Changes to a minibinder against an Aromia moschata RNase H domain protein

The target was an RNase H type-1 domain-containing protein from Aromia moschata.

Target sequence: MESSVNHTDGSKIGDKAGAGVYGKIKRTKLSFALGSYGSVFQAEIYAILACGMEILKTAPKRRTIQICTDSQAALMAIESSKVKSRPVLDCKKILNGLASCNRVILTWVPGHSGVPGNEEADRLARLGSIGYPIGPEPILGVPYGGFNHERAPKGAA

Starting minibinder sequence: SEKEEKQYQKYWIQIEFPILANRKEDELKKESKGMSKKERMAYYKKRLKEIAKENPIKLPEDVKKPLVTQKEYDKVIDKTINNFVDFVFADE

Co-folded model of the target and the binder:
Amino acid sequence: MESSVNHTDGSKIGDKAGAGVYGKIKRTKLSFALGSYGSVFQAEIYAILACGMEILKTAPKRRTIQICTDSQAALMAIESSKVKSRPVLDCKKILNGLASCNRVILTWVPGHSGVPGNEEADRLARLGSIGYPIGPEPILGVPYGGFNHERAPKGAA
Amino acid sequence: SEKEEKQYQKYWIQIEFPILANRKEDELKKESKGMSKKERMAYYKKRLKEIAKENPIKLPEDVKKPLVTQKEYDKVIDKTINNFVDFVFADE
Repeated sequence: MESSVNHTDGSKIGDKAGAGVYGKIKRTKLSFALGSYGSVFQAEIYAILACGMEILKTAPKRRTIQICTDSQAALMAIESSKVKSRPVLDCKKILNGLASCNRVILTWVPGHSGVPGNEEADRLARLGSIGYPIGPEPILGVPYGGFNHERAPKGAA
Repeated sequence: SEKEEKQYQKYWIQIEFPILANRKEDELKKESKGMSKKERMAYYKKRLKEIAKENPIKLPEDVKKPLVTQKEYDKVIDKTINNFVDFVFADE
């Protein structure tokens, strides 16, 4: 009763990444267009970050907060004592902040296996991946492979 | 790198605004009751632009050097509003 279950997912369709957050009890549905910047792993991290940021806005106390992801890599990165990226650091800070007044549980769930909350988070992440790109500026979003091909032929204009 | 930090700051804005917009959705739905889908979409975009002006997104407190210009900020907000509205009405 005093608990919440929240689902997060990152997805990539072609070169476009998206993140999704779903919480049935709080009726949270968030979808983010991440553009062609980064990997599915980064999308998973941003989904967890967004979930924590949303929960923090309600300033919960003495709650059990469960955050579910299908990314073991994201869980390992967040639980690791070695922090290698800013988004992972921010995840840890937000989750530790929540944990000062609540019981926070990061839970792995199997992806694409009929877990309804995970399937809804996946749908939201996929919707995010087809949204307007906010990631790299159009100039910065030039495909990496295109640069490599342009370097091979000299004088090509 | 500075390029990666700037991109991170844009993503922060992109995350914070939909959180705000989602909390306002029930209000927007009530205010637009009786409008057609096309009218409601336009109303949402108008109101979310107003809400964005009333609630400027702040970067995390530990950001020492804001790298996103006002012009870039406005572009991120505009695209985020459009994505949010498209998302909300895709369920309909």

All structures and outcomes here were predicted rather than measured, and real binding may differ.

With N22Y, the binder was predicted to be a far weaker hit than the template, meaning the best design so far, here the starting sequence. Asn22, in the binder's first helix, had rested against the target's Leu30. With tyrosine there, the binder could not be placed reliably on the target. The large ring may not have fitted, but without a trustworthy complex that was only an inference.

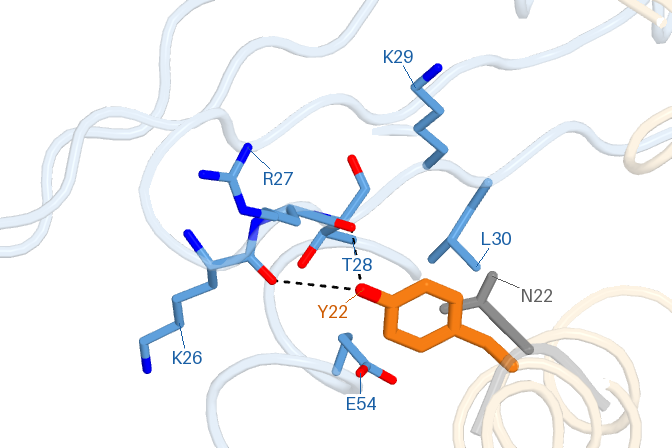
N22Y near target Thr28, Lys29, Leu30 and Glu54, with the old side chain gray, the new one orange and target residues blue. Dashes in these pictures mark polar contacts in a single prediction; a bond that most other predictions lack is treated as absent in the text.

Carrying Y11D, the modelled complex appeared far less stable than the template. Tyr11, also in the first helix, had hydrogen-bonded to the backbone of target Leu34 and packed against Leu34, Tyr37, Tyr46 and Gly135. The mutant had no dependable binding position, probably because a short, charged aspartate could neither cover that largely nonpolar patch nor reach the backbone.

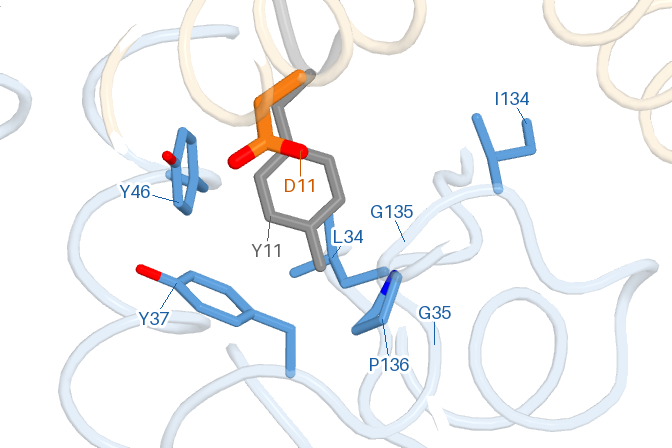
Y11D laid onto the template's pose, with target Leu34, Tyr37, Tyr46 and Gly135.

Predicted binding with E72Y worsened sharply. Glu72, in the binder's third helix, had made no steady contact with the target, yet with tyrosine there the arrangement of the two chains became uncertain. The contacts did not explain this result.

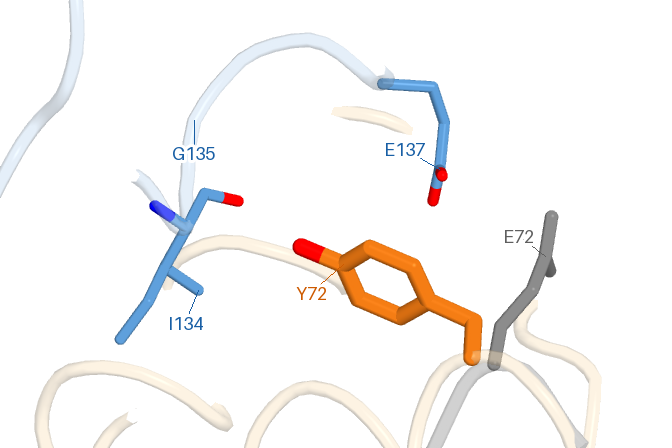
E72Y laid onto the template's pose, with target Ile134, Gly135 and Glu137.

The next mutant combined K29S, K38E and E54K, and the computed verdict was a large gain. It became the template. Binder position 29 lay in the first helix and positions 38 and 54 in the second, and none touched the target steadily before or after. Elsewhere, binder Phe87 left target Lys29 and gained Gly128 and Gly131, binder Tyr11 lost its backbone hydrogen bond, and binder Asp62 no longer sat near the like-charged target Asp90. The benefit was presumably indirect, and no single change could be credited.

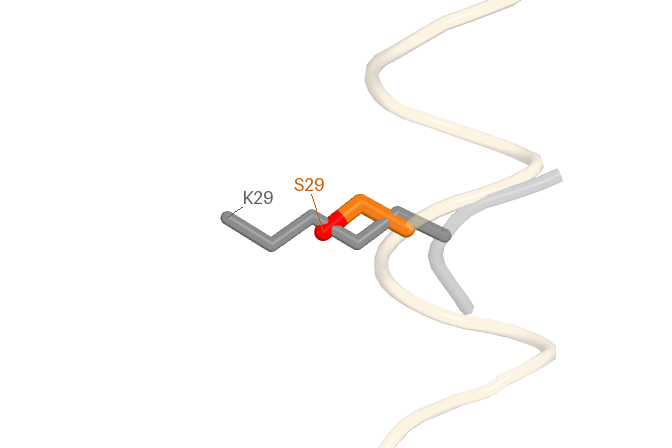
K29S, with no target residue close enough to be drawn.

The binder with Y8K, N22H and D62E was a far weaker predicted hit than the new template. In the first helix, Tyr8 had packed against target Arg86 and Ile139 and hydrogen-bonded to Asp90, while Asn22 had met target Leu30. Asp62, in a binder loop, had formed a salt bridge with target Lys93. No convincing complex emerged. A lysine beside the target's Arg86 might have been repelled, but the three effects could not be separated.

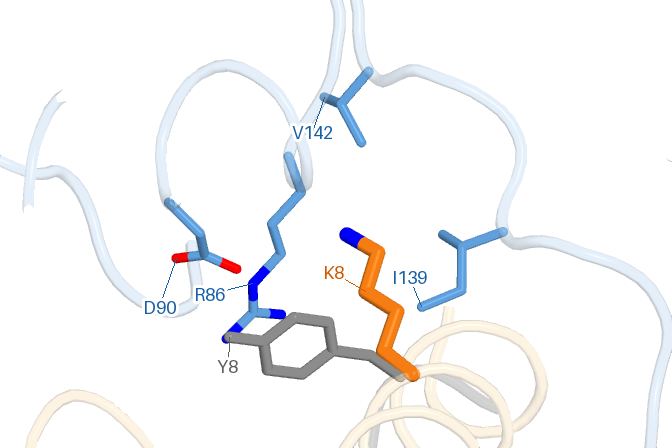
Y8K laid onto the template's pose, with target Arg86, Asp90 and Ile139.

With E5Q, N22K and K79E, the computed complex looked much less stable than the template. Binder Glu5 had paired with target Arg86, binder Asn22 had touched Leu30, and binder Lys79 had lain against Ile134. The mutant's placement was unreliable. Neutral glutamine could not keep the salt bridge, though the added charge at 22 or the reversed charge at 79 may have mattered as much.

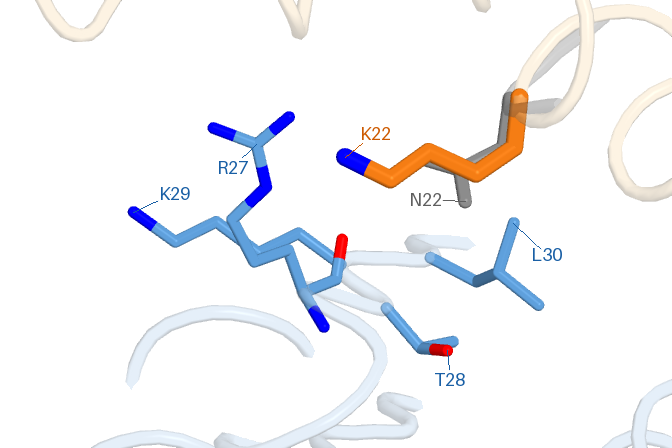
N22K laid onto the template's pose, with target Arg27, Thr28, Lys29 and Leu30.

Modelled binding with E16L, F87M and D91W worsened. In the binder's first helix, Glu16 had packed against target Met53 and formed a salt bridge with Lys57, whereas leucine only grazed Met53. In the third helix, Phe87 had covered target Ser31, Leu127, Gly128 and Gly131, whereas methionine reached Ser31 and Leu124. At binder loop position 91, tryptophan exchanged a salt bridge with target Arg123 for packing against Lys29, Glu120, Arg123 and Leu124. The new packing apparently did not make up for the lost charge pairs and phenyl ring, although no change was isolated.

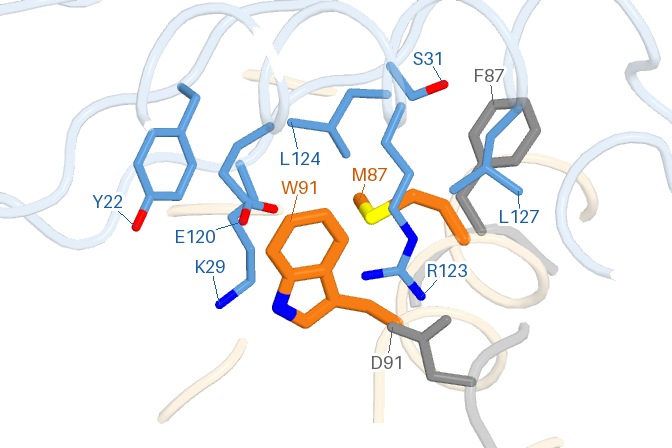
F87M and D91W, with target Lys29, Ser31, Glu120, Arg123, Leu124 and Leu127.

For Y8F, N22E and F87S together, the predicted verdict was a heavy loss. No reliable pose remained. Phenylalanine at binder position 8 lacked the hydroxyl that had bonded to target Asp90, glutamate at 22 brought a charge toward target Leu30, and serine at 87 removed the ring that had lain on target Ser31 and Leu127. Any of these could have contributed.

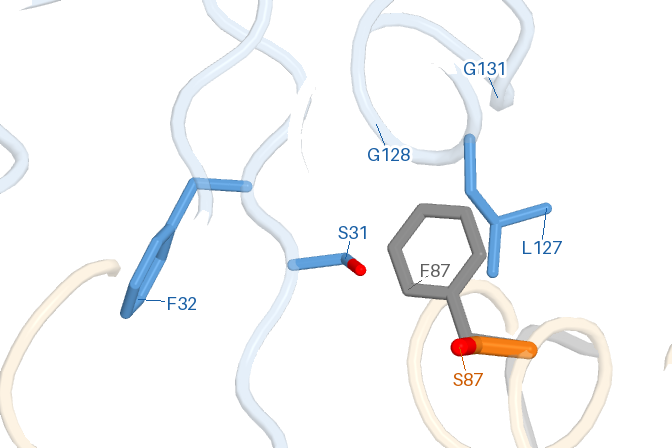
F87S laid onto the template's pose, with target Ser31, Leu127, Gly128 and Gly131.

The mutant with E16Y, V76I and D91S was expected to be a much weaker hit than the template. Binder Glu16 and Asp91 had paired with target Lys57 and Arg123, respectively, while binder Val76 had only brushed target Ile134. The mutant could not be positioned with confidence. Losing both acidic partners was a plausible cause, but the added bulk at 16 or 76 could not be ruled out.

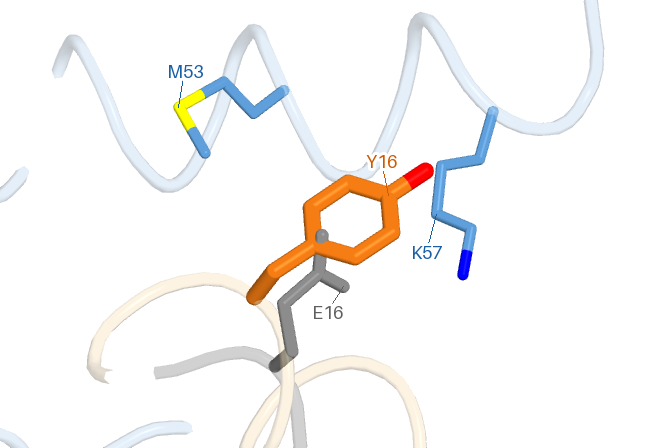
E16Y, with target Met53 and Lys57.

Carrying E16A alone, the predicted complex appeared far less stable than the template. Alanine gave up the salt bridge to target Lys57 and scarcely reached Met53. The binder also shifted: its Trp12 and Ile19 gained packing against target Asp90 and Ala50, while its Gln7 left target Pro136 and its Asp26 lost a salt bridge with target Arg27. This single change suggested that glutamate helped hold the helix in place, its carbon chain resting on the methionine and its charged tip meeting the lysine.

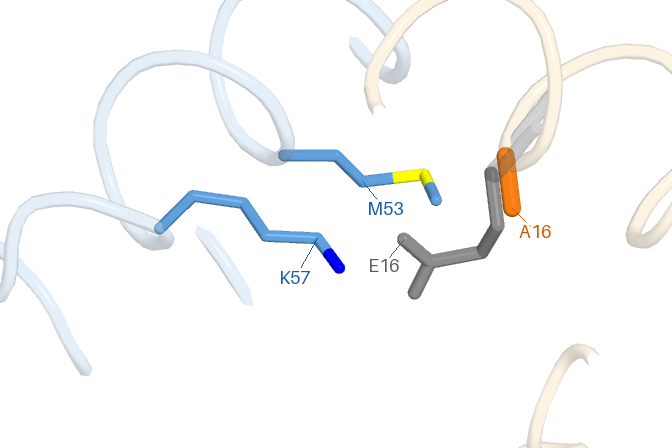
E16A, with target Met53 and Lys57.

Computed binding with Y8W, Q14I and D62Q fell steeply. In the template, binder Tyr8 had hydrogen-bonded to target Asp90, binder Gln14 had packed against Ile134, and binder Asp62 had paired with Lys93. The mutant gave no trustworthy complex. Tryptophan kept an aromatic surface but lacked the hydroxyl, and glutamine at 62 lacked the charge, though neither could be blamed apart from the isoleucine at 14.

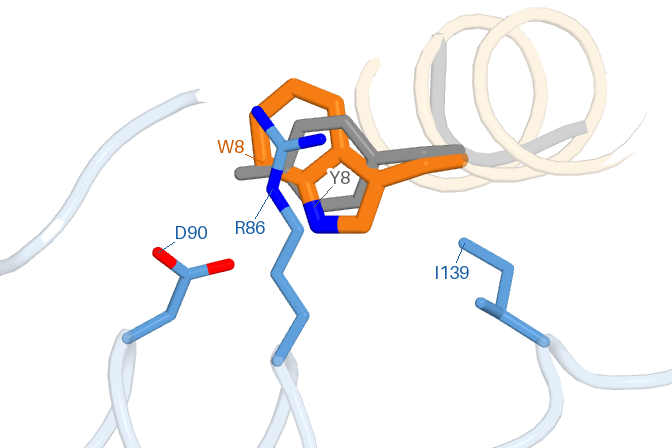
Y8W laid onto the template's pose, with target Arg86, Asp90 and Ile139.

E16K was tried on its own, and the modelled verdict was a large loss. Where binder Glu16 had met target Met53 and Lys57, no new contacts could be assigned reliably. Lysine would have put one positive charge beside another, probably turning attraction into repulsion. Like leucine, tyrosine and alanine before it, it could not supply the negative charge that this site seemed to favor.

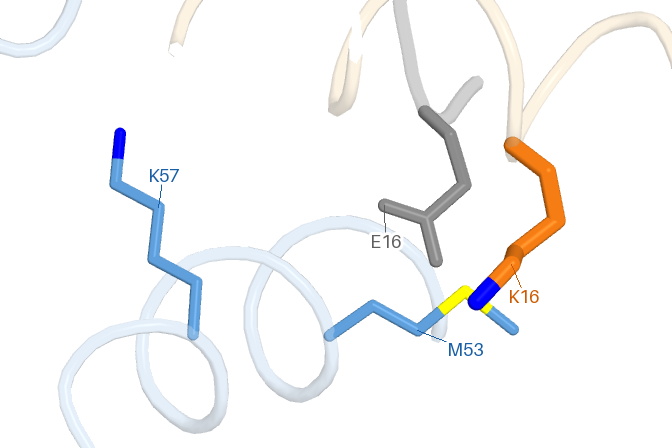
E16K, with target Met53 and Lys57.

With I19Y, the binder came out as a far weaker predicted hit than the template. Ile19, in the first helix, had packed against Met53 and Glu54 on a target helix. With tyrosine, the binder's position was left in doubt. The space between the helices probably suited a compact hydrophobic side chain better than a long ring with a polar tip.

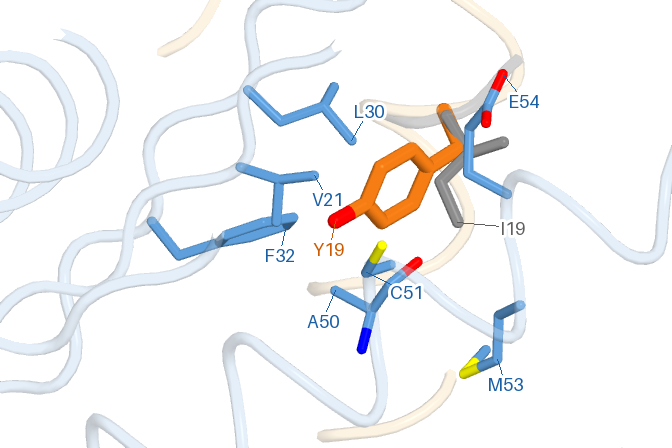
I19Y laid onto the template's pose, with target Leu30, Phe32, Ala50, Met53 and Glu54.

Carrying P18F, the modelled complex appeared far more stable than the template, and this mutant took its place. Binder Pro18 had touched only target Phe32, whereas phenylalanine lay along Leu30, Ser31 and Phe32 of a target strand. The pose shifted, with binder Gln7 moving from target Pro136 to Tyr37, and binder Tyr8 gaining packing against target Tyr46 and a hydrogen bond to Arg86. Binder Arg23 moved away from the like-charged target Lys26, while binder Asp26 lost its salt bridge with target Arg27. The ring likely covered the hydrophobic strand more fully. Removing proline, which cannot donate a backbone hydrogen bond, may also have steadied the first helix.

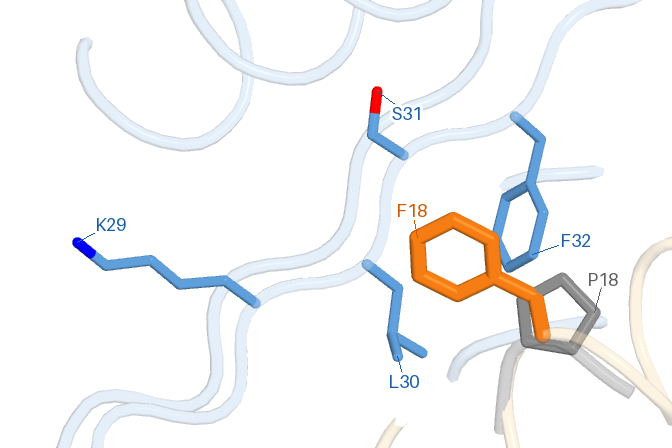
P18F, with target Lys29, Leu30, Ser31 and Phe32.

Predicted binding with K10A held at about the template's level, and the change was not carried forward. Lys10, in the binder's first helix, had only skimmed target Ile134. Alanine lightly touched Ile134 and Gly135, and binder Gln7 regained target Pro136. The lysine apparently contributed little to the interface.

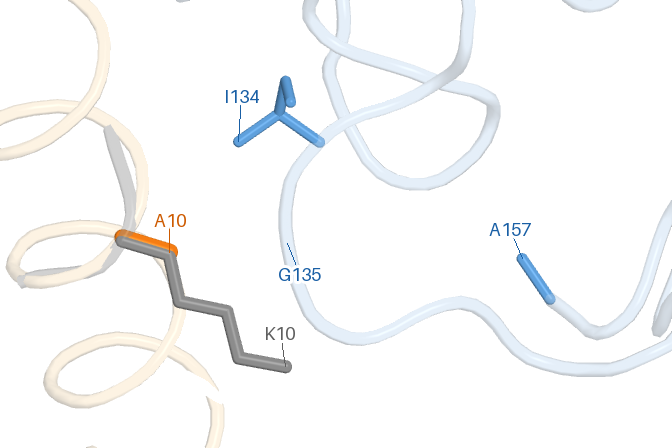
K10A, with target Ile134, Gly135 and Ala157.

For Y8A, R23F and N83I, the computed verdict was a severe loss, and the template stayed. Binder Tyr8 had packed against target Tyr46, Arg86, Pro87 and Asp90, hydrogen-bonding to both charged residues. Binder Asn83 had lain against target Gly131 and Tyr132 and bonded to the latter's backbone, while binder Arg23 had hardly reached target Lys57 and Thr58. The mutant had no credible pose. Losing the ring at 8 and the polar group at 83 offered a likely explanation, but the changes were not tested separately.

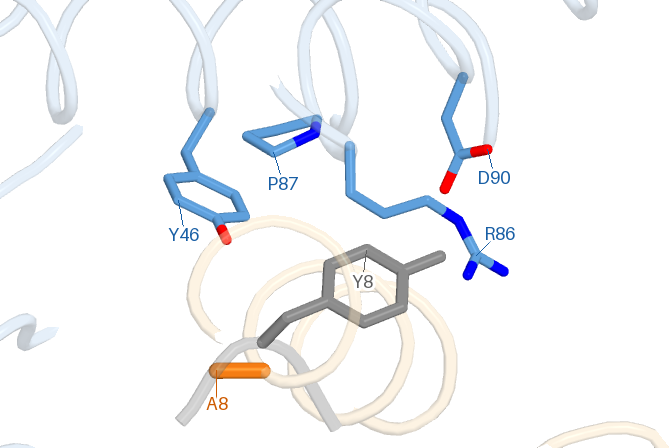
Y8A laid onto the template's pose, with target Tyr46, Arg86, Pro87 and Asp90.

The best design overall carried P18F, K29S, K38E and E54K. It was predicted to bind far better than the starting design, and its interface was modelled with confidence.

Final sequence: SEKEEKQYQKYWIQIEFFILANRKEDELSKESKGMSKEERMAYYKKRLKEIAKKNPIKLPEDVKKPLVTQKEYDKVIDKTINNFVDFVFADE

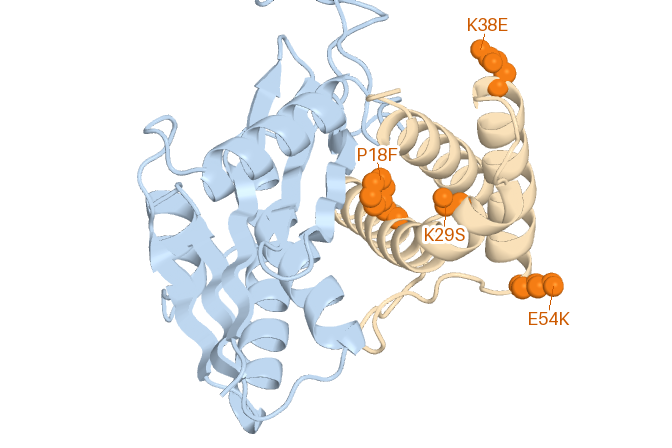
The whole final complex, with the target pale blue, the binder pale orange and the side chains changed by P18F, K29S, K38E and E54K as orange spheres.

Taken together, the predictions favored a binder whose first helix carried most of the interface. Single changes gave the clearest evidence. They favored phenylalanine at binder position 18 against the target strand from Leu30 to Phe32, tyrosine at 11 against target Leu34, Tyr37 and Tyr46, and glutamate at 16 to meet target Met53 and Lys57. They also favored the smaller isoleucine at 19 and asparagine at 22 over tyrosine, so aromatic bulk helped only where the surface seemed to have room for it.

Other preferences were less certain because they rested on contacts and combined changes. The best model kept binder Tyr8 for packing and hydrogen bonds at target Arg86 and Asp90, with the binder's acidic Glu5 and Asp62 facing the basic patch of target Arg86 and Lys93. In the binder's third helix, Val76 and Lys79 covered target Ile134, the polar Asn83 bonded to the backbone of target Tyr132, and the aromatic Phe87 lay against target Lys29, Ser31, Leu124 and Leu127.

The predictions argued against removing or reversing the charge at binder position 16, placing aspartate at 11, or introducing tyrosine at 19, 22 or 72, while position 10 tolerated alanine. Away from the interface, they favored keeping the binder's Ser29, Glu38 and Lys54 together.